The starting design is a 91-residue minibinder with two helices and two strands, set against nicotinate-nucleotide adenylyltransferase from Buchnera aphidicola. All structures and effects on binding described here are computed, and none has been measured.

Target sequence: MPYTIDTLKELRKNIGYKRPLGFIIGLDNLVTLNQWHKWKELLIYCHLIVLPRTLHKKHIKNNILKAWVKNKTTRNYLLLHSNSNGYIFFSNTPYVNISSTKIRLLLKNNFSCPNLLPISVIHYIKKYNLYI

Starting design: MSEEEEREFEALLREARRLAEELRELDRRLGRRMRVMKVPGSREAAEGGRRRRKVVAFYFDPSDEELEEARRLLRRIERFERRLFRFLARR

In silico complex, binder last:
Amino acid sequence: MPYTIDTLKELRKNIGYKRPLGFIIGLDNLVTLNQWHKWKELLIYCHLIVLPRTLHKKHIKNNILKAWVKNKTTRNYLLLHSNSNGYIFFSNTPYVNISSTKIRLLLKNNFSCPNLLPISVIHYIKKYNLYI
Amino acid sequence: MSEEEEREFEALLREARRLAEELRELDRRLGRRMRVMKVPGSREAAEGGRRRRKVVAFYFDPSDEELEEARRLLRRIERFERRLFRFLARR
């Protein structure tokens, strides 16, 4: 069974280095990512798309990993389309509930709350019965 | 709210609707270029005592024009966010 980095290198050989590549992992894997073989190099090859596996909150405890994740995380999914690699994106990030209807509508149309890409990926996977 | 503030809020709302529509249209076009791949489970993914699960990767095969369009839309969204922040800060 290969290491994840070896799988990503093989994928890049097949698709090239220009195309945006997303790699889906669960939150439980993210919190221990610093134990993975060459984990700091993963984002050289892909974006990481993080899905919650449960309703339980899990927290990164390793301070080096925590800082690295904070530095690489984006809430703007257009960066996943416009860049080949390098970002972490959390799917189904909790929304801030806004009390004013006018302000909520304005912020709802602000694309800094970008759960659409991971949802559409999940929908596509389910629609074609592709492994989740 | 003053009449001037009300006009600015309405302009912000119109721009937000325009950006939302353009984003939905771009996402639809990019979705047609999405490829989903099954990938073998890895040693790290198998840790933790769970049954081996297949892992999913995906990529987009955008044209150079679609990439440029996405970058342009991103810049417009960033400008809109700055306008919104300034408007809210005055309140």

The binder's second strand pairs, backbone to backbone, with target residues Pro20, Gly22 and Ile24. Its first strand rests on the target helix carrying Thr7 and Leu11, and the loop between the strands meets the target's N-terminus, Trp36 and His37. Both binder helices lean on the target helix that runs from Tyr77 to Ser82.

The S42Q variant is predicted to bind less strongly than the starting design. Binder Ser42, in the loop between the strands, packs against target Thr4 and hydrogen-bonds to it. Glutamine may be too long for such a close contact, but the variant cannot be placed on the target with confidence, so the cause is uncertain. Serine stays.

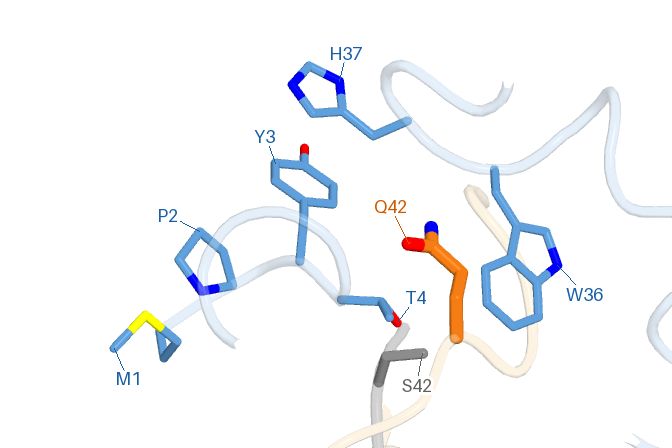
S42Q near target Thr4, Trp36 and His37, with the old side chain in gray, the new one in orange and target residues in blue. Here and below, any dashes link polar atoms that lie close in one sampled model; the text follows the consensus of the predictions, so the two can differ.

Consider K54W/R71Q/E81Y, which is predicted to hurt binding. Binder Lys54, in the second strand, and Glu81, in the second helix, have no lasting target contact, while Arg71 only grazes target Ser82. The variant has no reliable modelled position, and no single mutation can be blamed. The starting design remains the best so far.

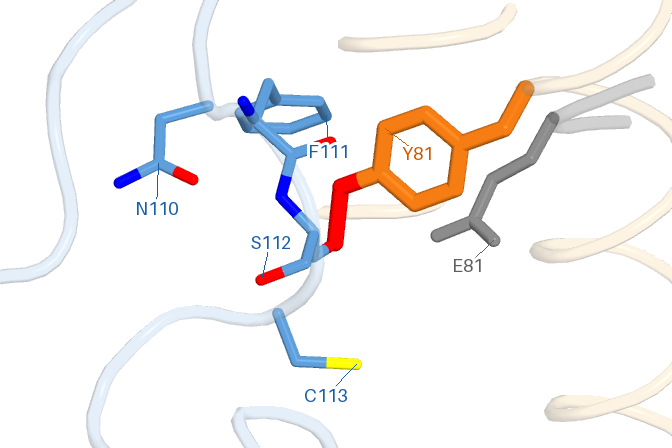
E81Y near target Asn110, Phe111, Ser112 and Cys113.

Predicted binding after L23I/E44D/L74A is better than that of the starting design. In the first helix, Ile23 keeps the leucine's contact with target Tyr77 and trades Leu78 and Phe111 for Leu116. In the loop, Asp44 gives up packing on target Tyr3 but retains Trp36 and the hydrogen bonds to Thr4 and the His37 backbone, so a shorter acid evidently reaches these partners. In the second helix, Ala74 exchanges packing on target Leu79 for a backbone hydrogen bond to Asn76. The credit cannot be divided, and all three mutations are carried forward.

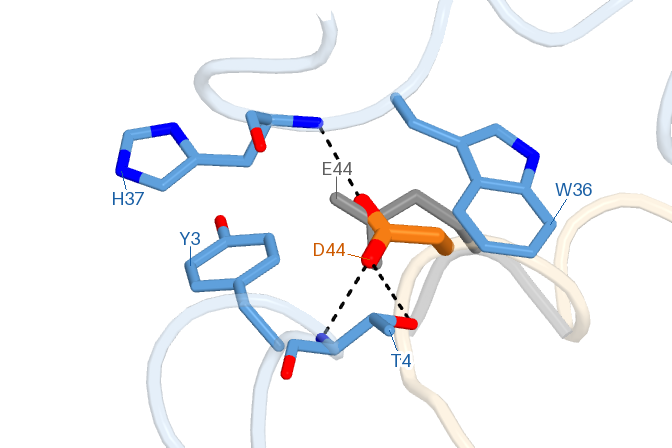
E44D with target Tyr3, Thr4, Trp36 and His37.

With L67K in place, the binder is predicted to outperform the best design so far. Leu67, in the second helix, packs on target Ser82. Lysine preserves that contact and adds a hydrogen bond to the backbone of target Lys18, while binder Asp27 and Arg71 gain hydrogen bonds to target His81 and Ser82, respectively. A long side chain with a polar tip seems to suit this site, since it can both pack and donate a hydrogen bond. Lys67 is kept.

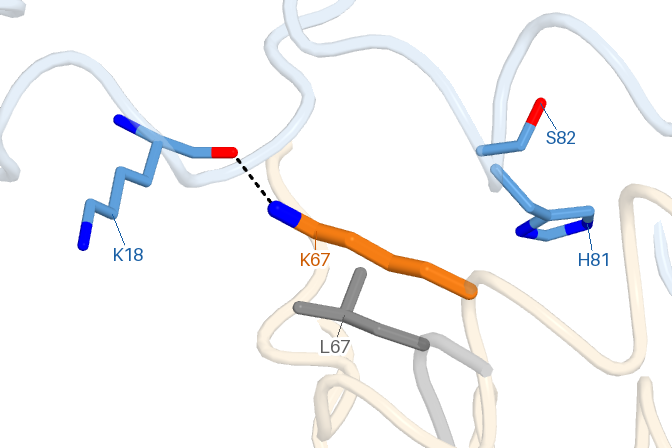
L67K with target Lys18, His81 and Ser82.

Introducing P62Y lowers the binder's predicted affinity. Binder Pro62, just past the second strand, rests on target Pro20. Tyrosine does too, and also packs and hydrogen-bonds at target His81. However, the binder shifts, and its Asp27 loses a hydrogen bond to His81 while its Ile23 leaves target Leu78. The large ring may win its contacts at the expense of others, and it is not kept.

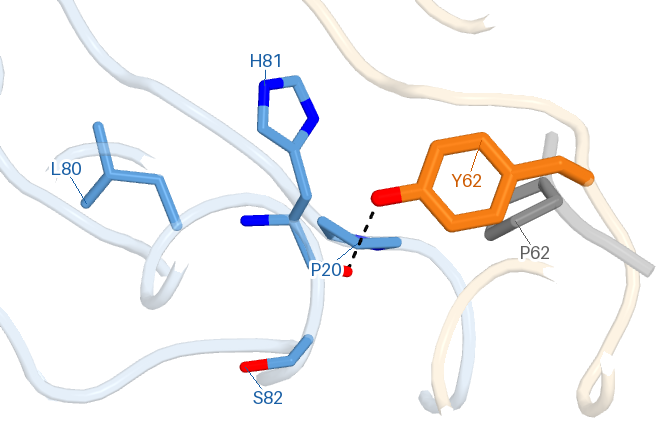
P62Y near target Pro20, His81 and Ser82, with the old binder laid onto the new pose.

The F58L variant is expected to bind much less strongly than the best design so far. Binder Phe58 sits in the middle of the paired strand, against target Gly22, Ile24, Ile49, Leu107 and Phe111. Leucine maintains the backbone pairing but packs only on target Ile24 and Val121. Glycine leaves an open space on a strand's surface, which a broad aromatic ring likely fills better than leucine can. Phe58 stays.

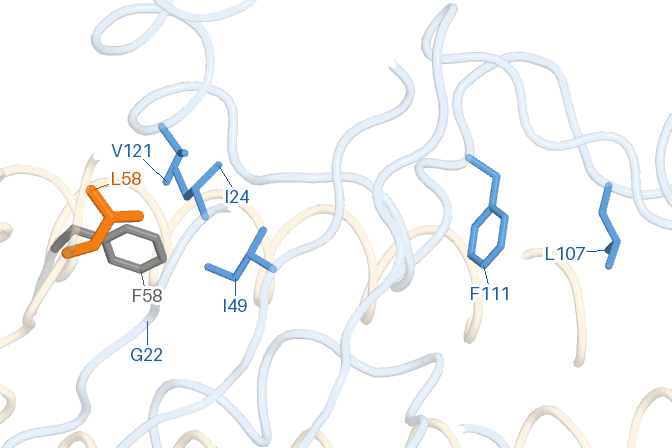
F58L with target Gly22, Ile24, Ile49, Leu107, Phe111 and Val121.

Now take K54W alone, which is predicted to help binding. Neither lysine nor tryptophan at this second-strand position holds a steady contact with the target. The binder shifts, and its Arg50 gains a backbone hydrogen bond to target Asp28. Tryptophan may act through the shape of the strand and nearby loop, but direct contacts do not explain the gain. Trp54 is carried forward.

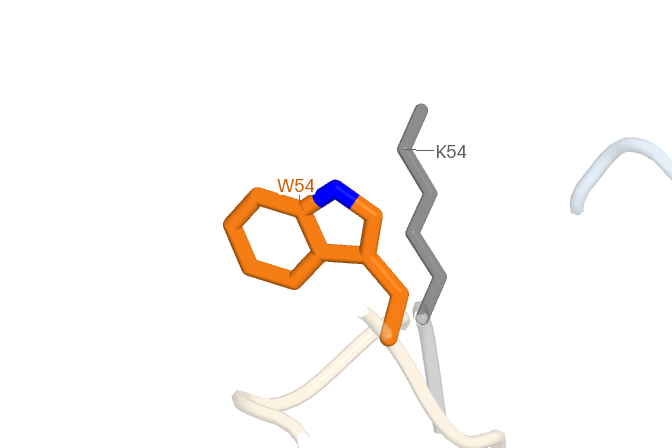
K54W, with no target residue close enough to be drawn.

Predicted binding after A16E/F87Y is on par with that of the best design so far. Where alanine had no steady contact, Glu16 in the first helix packs on target Phe111 and hydrogen-bonds to Tyr95 and the Ser112 backbone. Binder position 87 stays clear of the target with either ring. The new bonds may merely repay the cost of taking a carboxylate out of water. Neither mutation is kept.

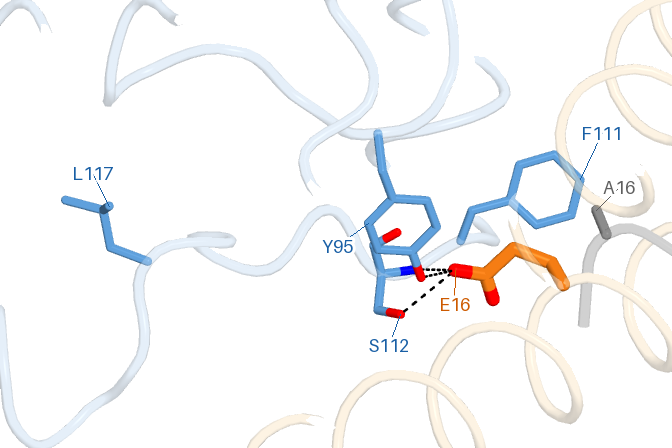
A16E with target Tyr95, Phe111, Ser112 and Leu117.

With L26M/A70V in place, the binder is predicted to fall far short of the best design so far. Position 26, in the first helix, only brushes target Leu78 before and after. In the second helix, Val70 presses on target Leu78 and His81, which alanine touched lightly, and the binder shifts. Valine may crowd the meeting helices, and it favors helical structure less than alanine, though Met26 could also contribute. Both are dropped.

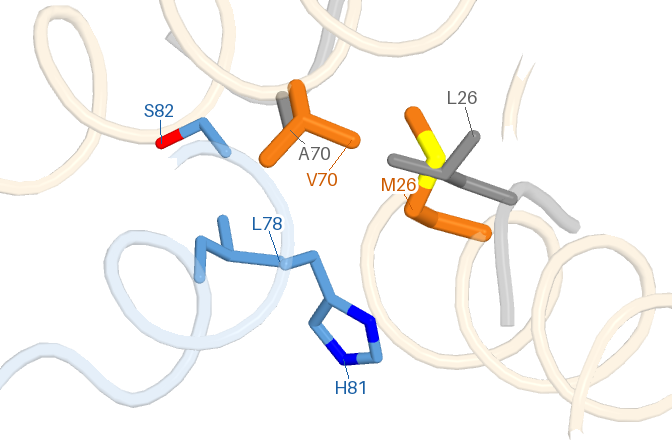
A70V and L26M near target Leu78, His81 and Ser82, with the old binder laid onto the new pose.

Introducing E81L reduces the predicted affinity. Binder Glu81 lies at the fringe of the interface, just touching target Arg75, whereas leucine finds no steady partner. Binder Asp27 and Arg50 also lose their hydrogen bonds to target Tyr77 and Asp28. A loose attraction between acid and arginine may be useful here, although the contact is slight evidence. Glu81 stays.

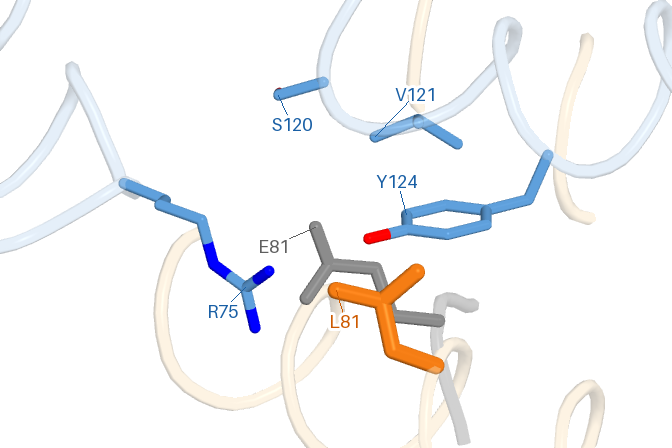
E81L with target Arg75, Ser120, Val121 and Tyr124.

The A45G/F58L variant is predicted to bind far more weakly than the best design so far. Binder loop position 45 barely reaches target Asn29 and Trp36 as either residue. Leu58 again pairs through its backbone and touches target Ile24, but loses the packing on Gly22 and Ile49, and the binder shifts. Since F58L alone gave a large predicted loss, it is the likelier cause. Neither mutation is retained.

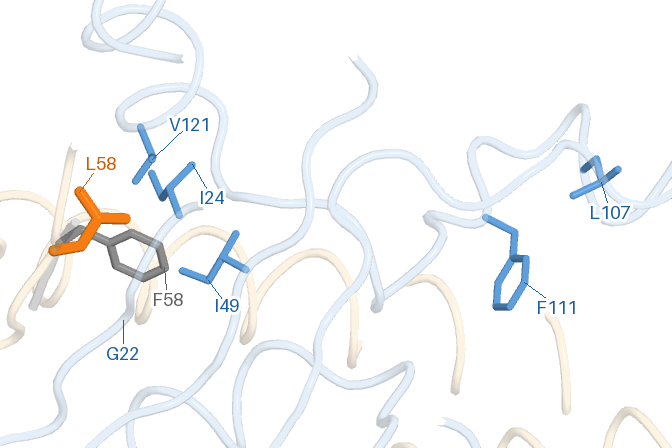
F58L with target Gly22, Ile24 and Ile49.

Turn to G41L/A74K, which is predicted to hurt binding greatly. Binder Gly41 opens the loop beside target Met1 and Pro2, and leucine there only skims Met1. Lys74 packs on target Leu79 but lacks alanine's backbone hydrogen bond to Asn76. The binder shifts, and its Val39 and Pro40 leave target Leu11 and Pro2. The loop may need glycine's flexibility, or lysine may push the helices apart; this design cannot distinguish the two. Both are dropped.

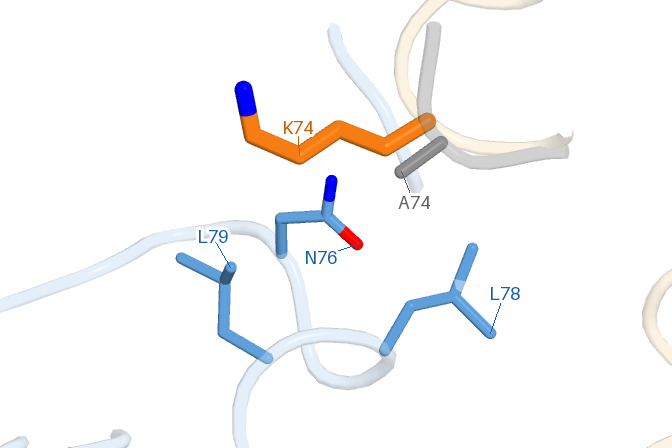
A74K near target Asn76, Leu78 and Leu79, with the old binder laid onto the new pose.

Predicted binding after D44H/G48Y/L84F roughly equals that of the best design so far. Binder His44 loses the aspartate's hydrogen bonds to target Thr4 and His37, and Tyr48, in the same loop, makes only glancing contacts around target Ile24. In the second helix, Phe84 packs on target Val121, Tyr124 and Ile125, where leucine had no steady contact. The binder shifts, and this new hydrophobic patch may offset the losses in the loop. The set is not adopted.

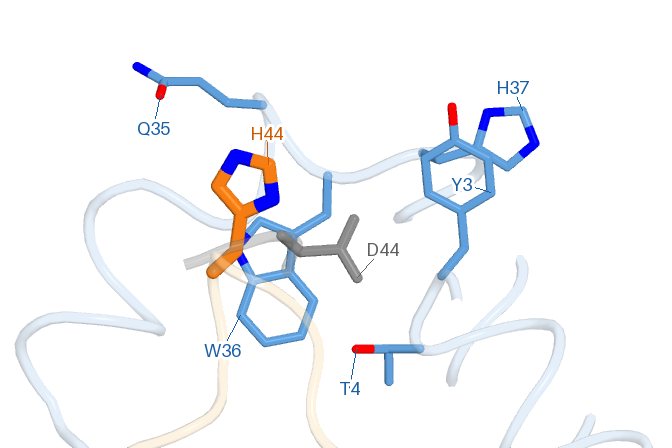
D44H with target Thr4, Gln35, Trp36 and His37.

With M34H/V39I in place, the binder is expected to underperform the best design so far. Both mutations lie in the first strand. His34 packs on target Pro118 and hydrogen-bonds to Ser120, where methionine had no steady partner, and Ile39 adds target Phe23 to valine's contacts with Thr7 and Leu11. Binder Pro40 and Arg50 lose their contacts with target Pro2 and Asp28, but the balance of contacts does not clearly explain the result. Neither mutation is kept.

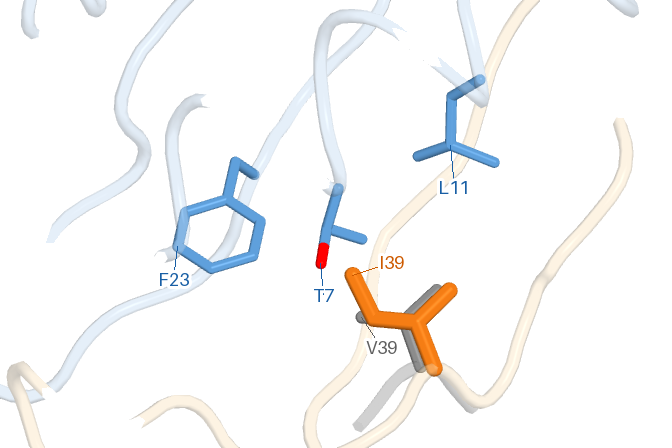
V39I with target Thr7, Leu11 and Phe23.

Introducing D44N sharply lowers the predicted affinity. Asparagine is nearly the size of aspartate, yet it loses the hydrogen bonds to target Thr4 and the His37 backbone and scarcely touches Trp36. Glutamate and aspartate both make these bonds, while histidine and asparagine do not. This suggests that the site wants a carboxylate, whose charged oxygens accept hydrogen bonds well near the start of a helix. Asp44 stays.

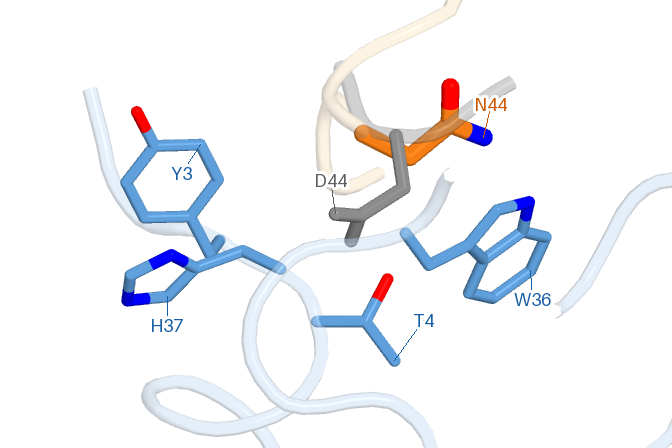
D44N with target Tyr3, Thr4, Trp36 and His37.

The S42V/F60M variant is expected to bind much less strongly than the best design so far. Binder Val42 has no hydroxyl and loses the hydrogen bond to target Thr4. Met60, in the paired strand, keeps its backbone bond and its contact with target His81, but no longer packs on Pro20 as phenylalanine did. The binder shifts. Either loss could matter, and both mutations are dropped.

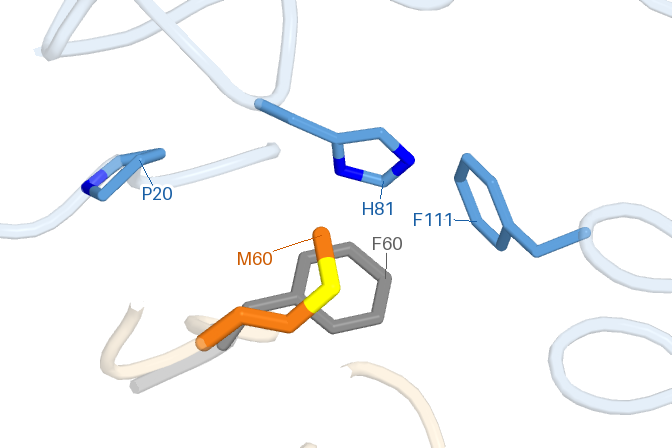
F60M with target Pro20, His81 and Phe111.

Consider A57F, which is predicted to hurt binding severely. Binder Ala57, in the paired strand, lightly touches target Leu11 and residues 21 to 23. Phenylalanine packs on target Thr7, Leu8, Leu11, Leu21 and Phe23, but binder Val39 loses Thr7 and Leu11, and Pro40 loses target Pro2. The ring appears to take space that the binder's first strand already uses. Ala57 stays.

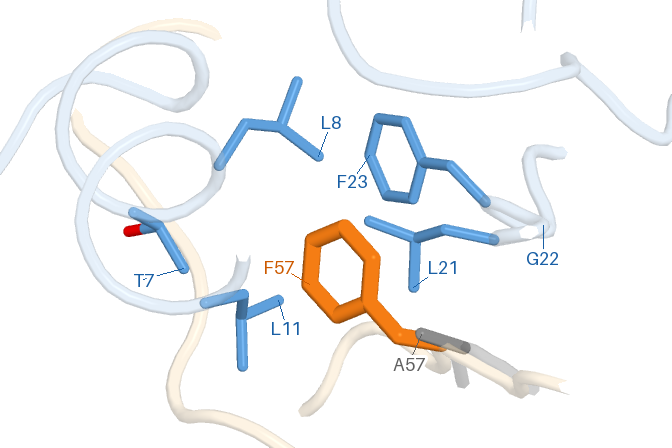
A57F with target Thr7, Leu8, Leu11, Leu21 and Phe23.

Predicted binding after P62I/I77V is better than that of the best design so far. Binder Ile62 packs on target Pro20 as proline did, while Val77, in the second helix, touches target Leu78 more lightly than isoleucine. Binder Asp64 gains a salt bridge to target Lys18, and Lys67 and Ala70 gain packing on target Pro20 and His81, although Asp61 stops packing on target Arg19. The second helix may settle more snugly, but neither mutation can be credited alone. Both are carried forward.

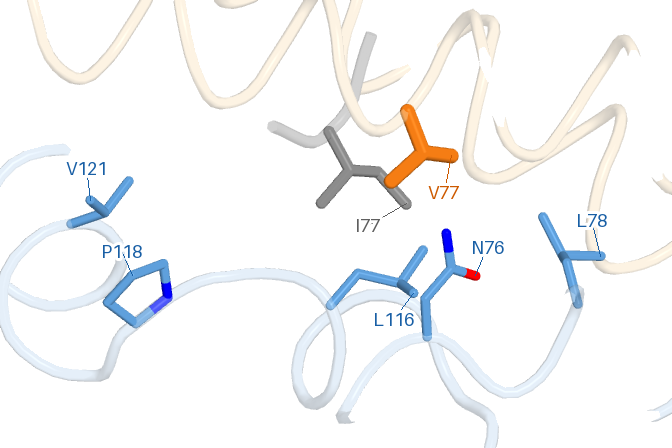
I77V with target Asn76, Leu78, Leu116, Pro118 and Val121.

With R51M in place, the binder is predicted to match the best design so far. Binder Arg51, in the loop, packs on target Met1, and methionine has no lasting contact. This touch at the end of the target chain seems to contribute little. Arg51 is retained.

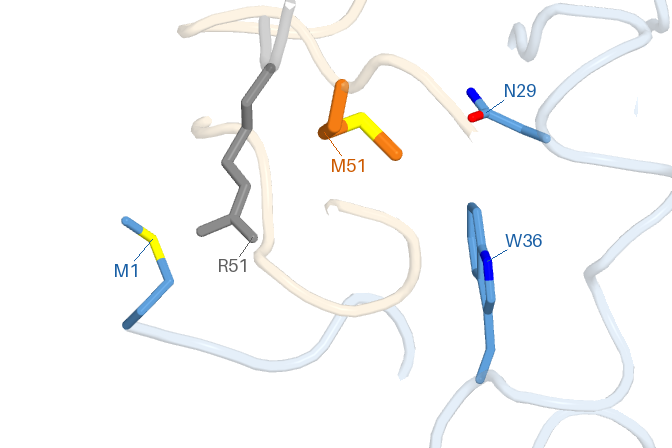
R51M with target Met1, Asn29 and Trp36.

The best design overall carries L23I/E44D/K54W/P62I/L67K/L74A/I77V. It is predicted to bind far better than the starting design, and its interface is modelled with confidence.

Final design: MSEEEEREFEALLREARRLAEEIRELDRRLGRRMRVMKVPGSRDAAEGGRRRRWVVAFYFDISDEEKEEARRLARRVERFERRLFRFLARR

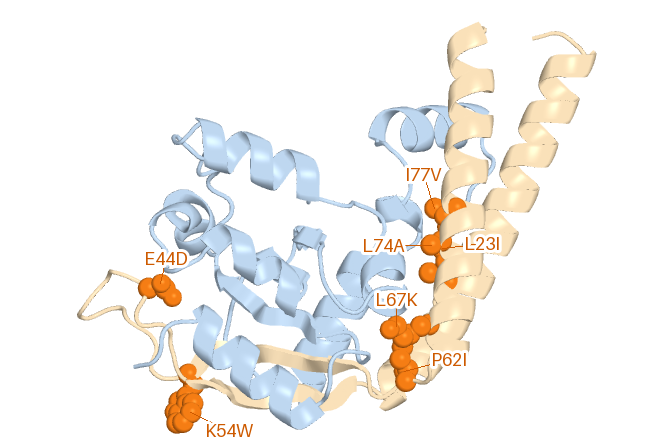
The final complex, with the target in pale blue, the binder in pale orange and side chains that differ from the start as orange spheres.

For this target, the predictions favor a binder strand paired with target Pro20, Gly22 and Ile24. That strand needs an aromatic ring at position 58, over target Gly22, Ile24 and Ile49, and a small residue at 57 that leaves room for binder Val39 on target Thr7 and Leu11. Phe60 is worth keeping on target Pro20 and His81, and Trp54 is favored without a clear contact to explain it.

In the binder's loop, the predictions favor serine at 42 and a carboxylate at 44, facing target Thr4 and the His37 backbone. In its second helix they favor Lys67 reaching the target Lys18 backbone and Glu81 near target Arg75. The best design also has small residues at 70 and 74 against the target's Tyr77 to Ser82 helix, though neither was changed on its own. The changes to avoid are leucine at 58, a neutral amide at 44, and large rings at 57 or 62, where added contacts appear to displace those already in place.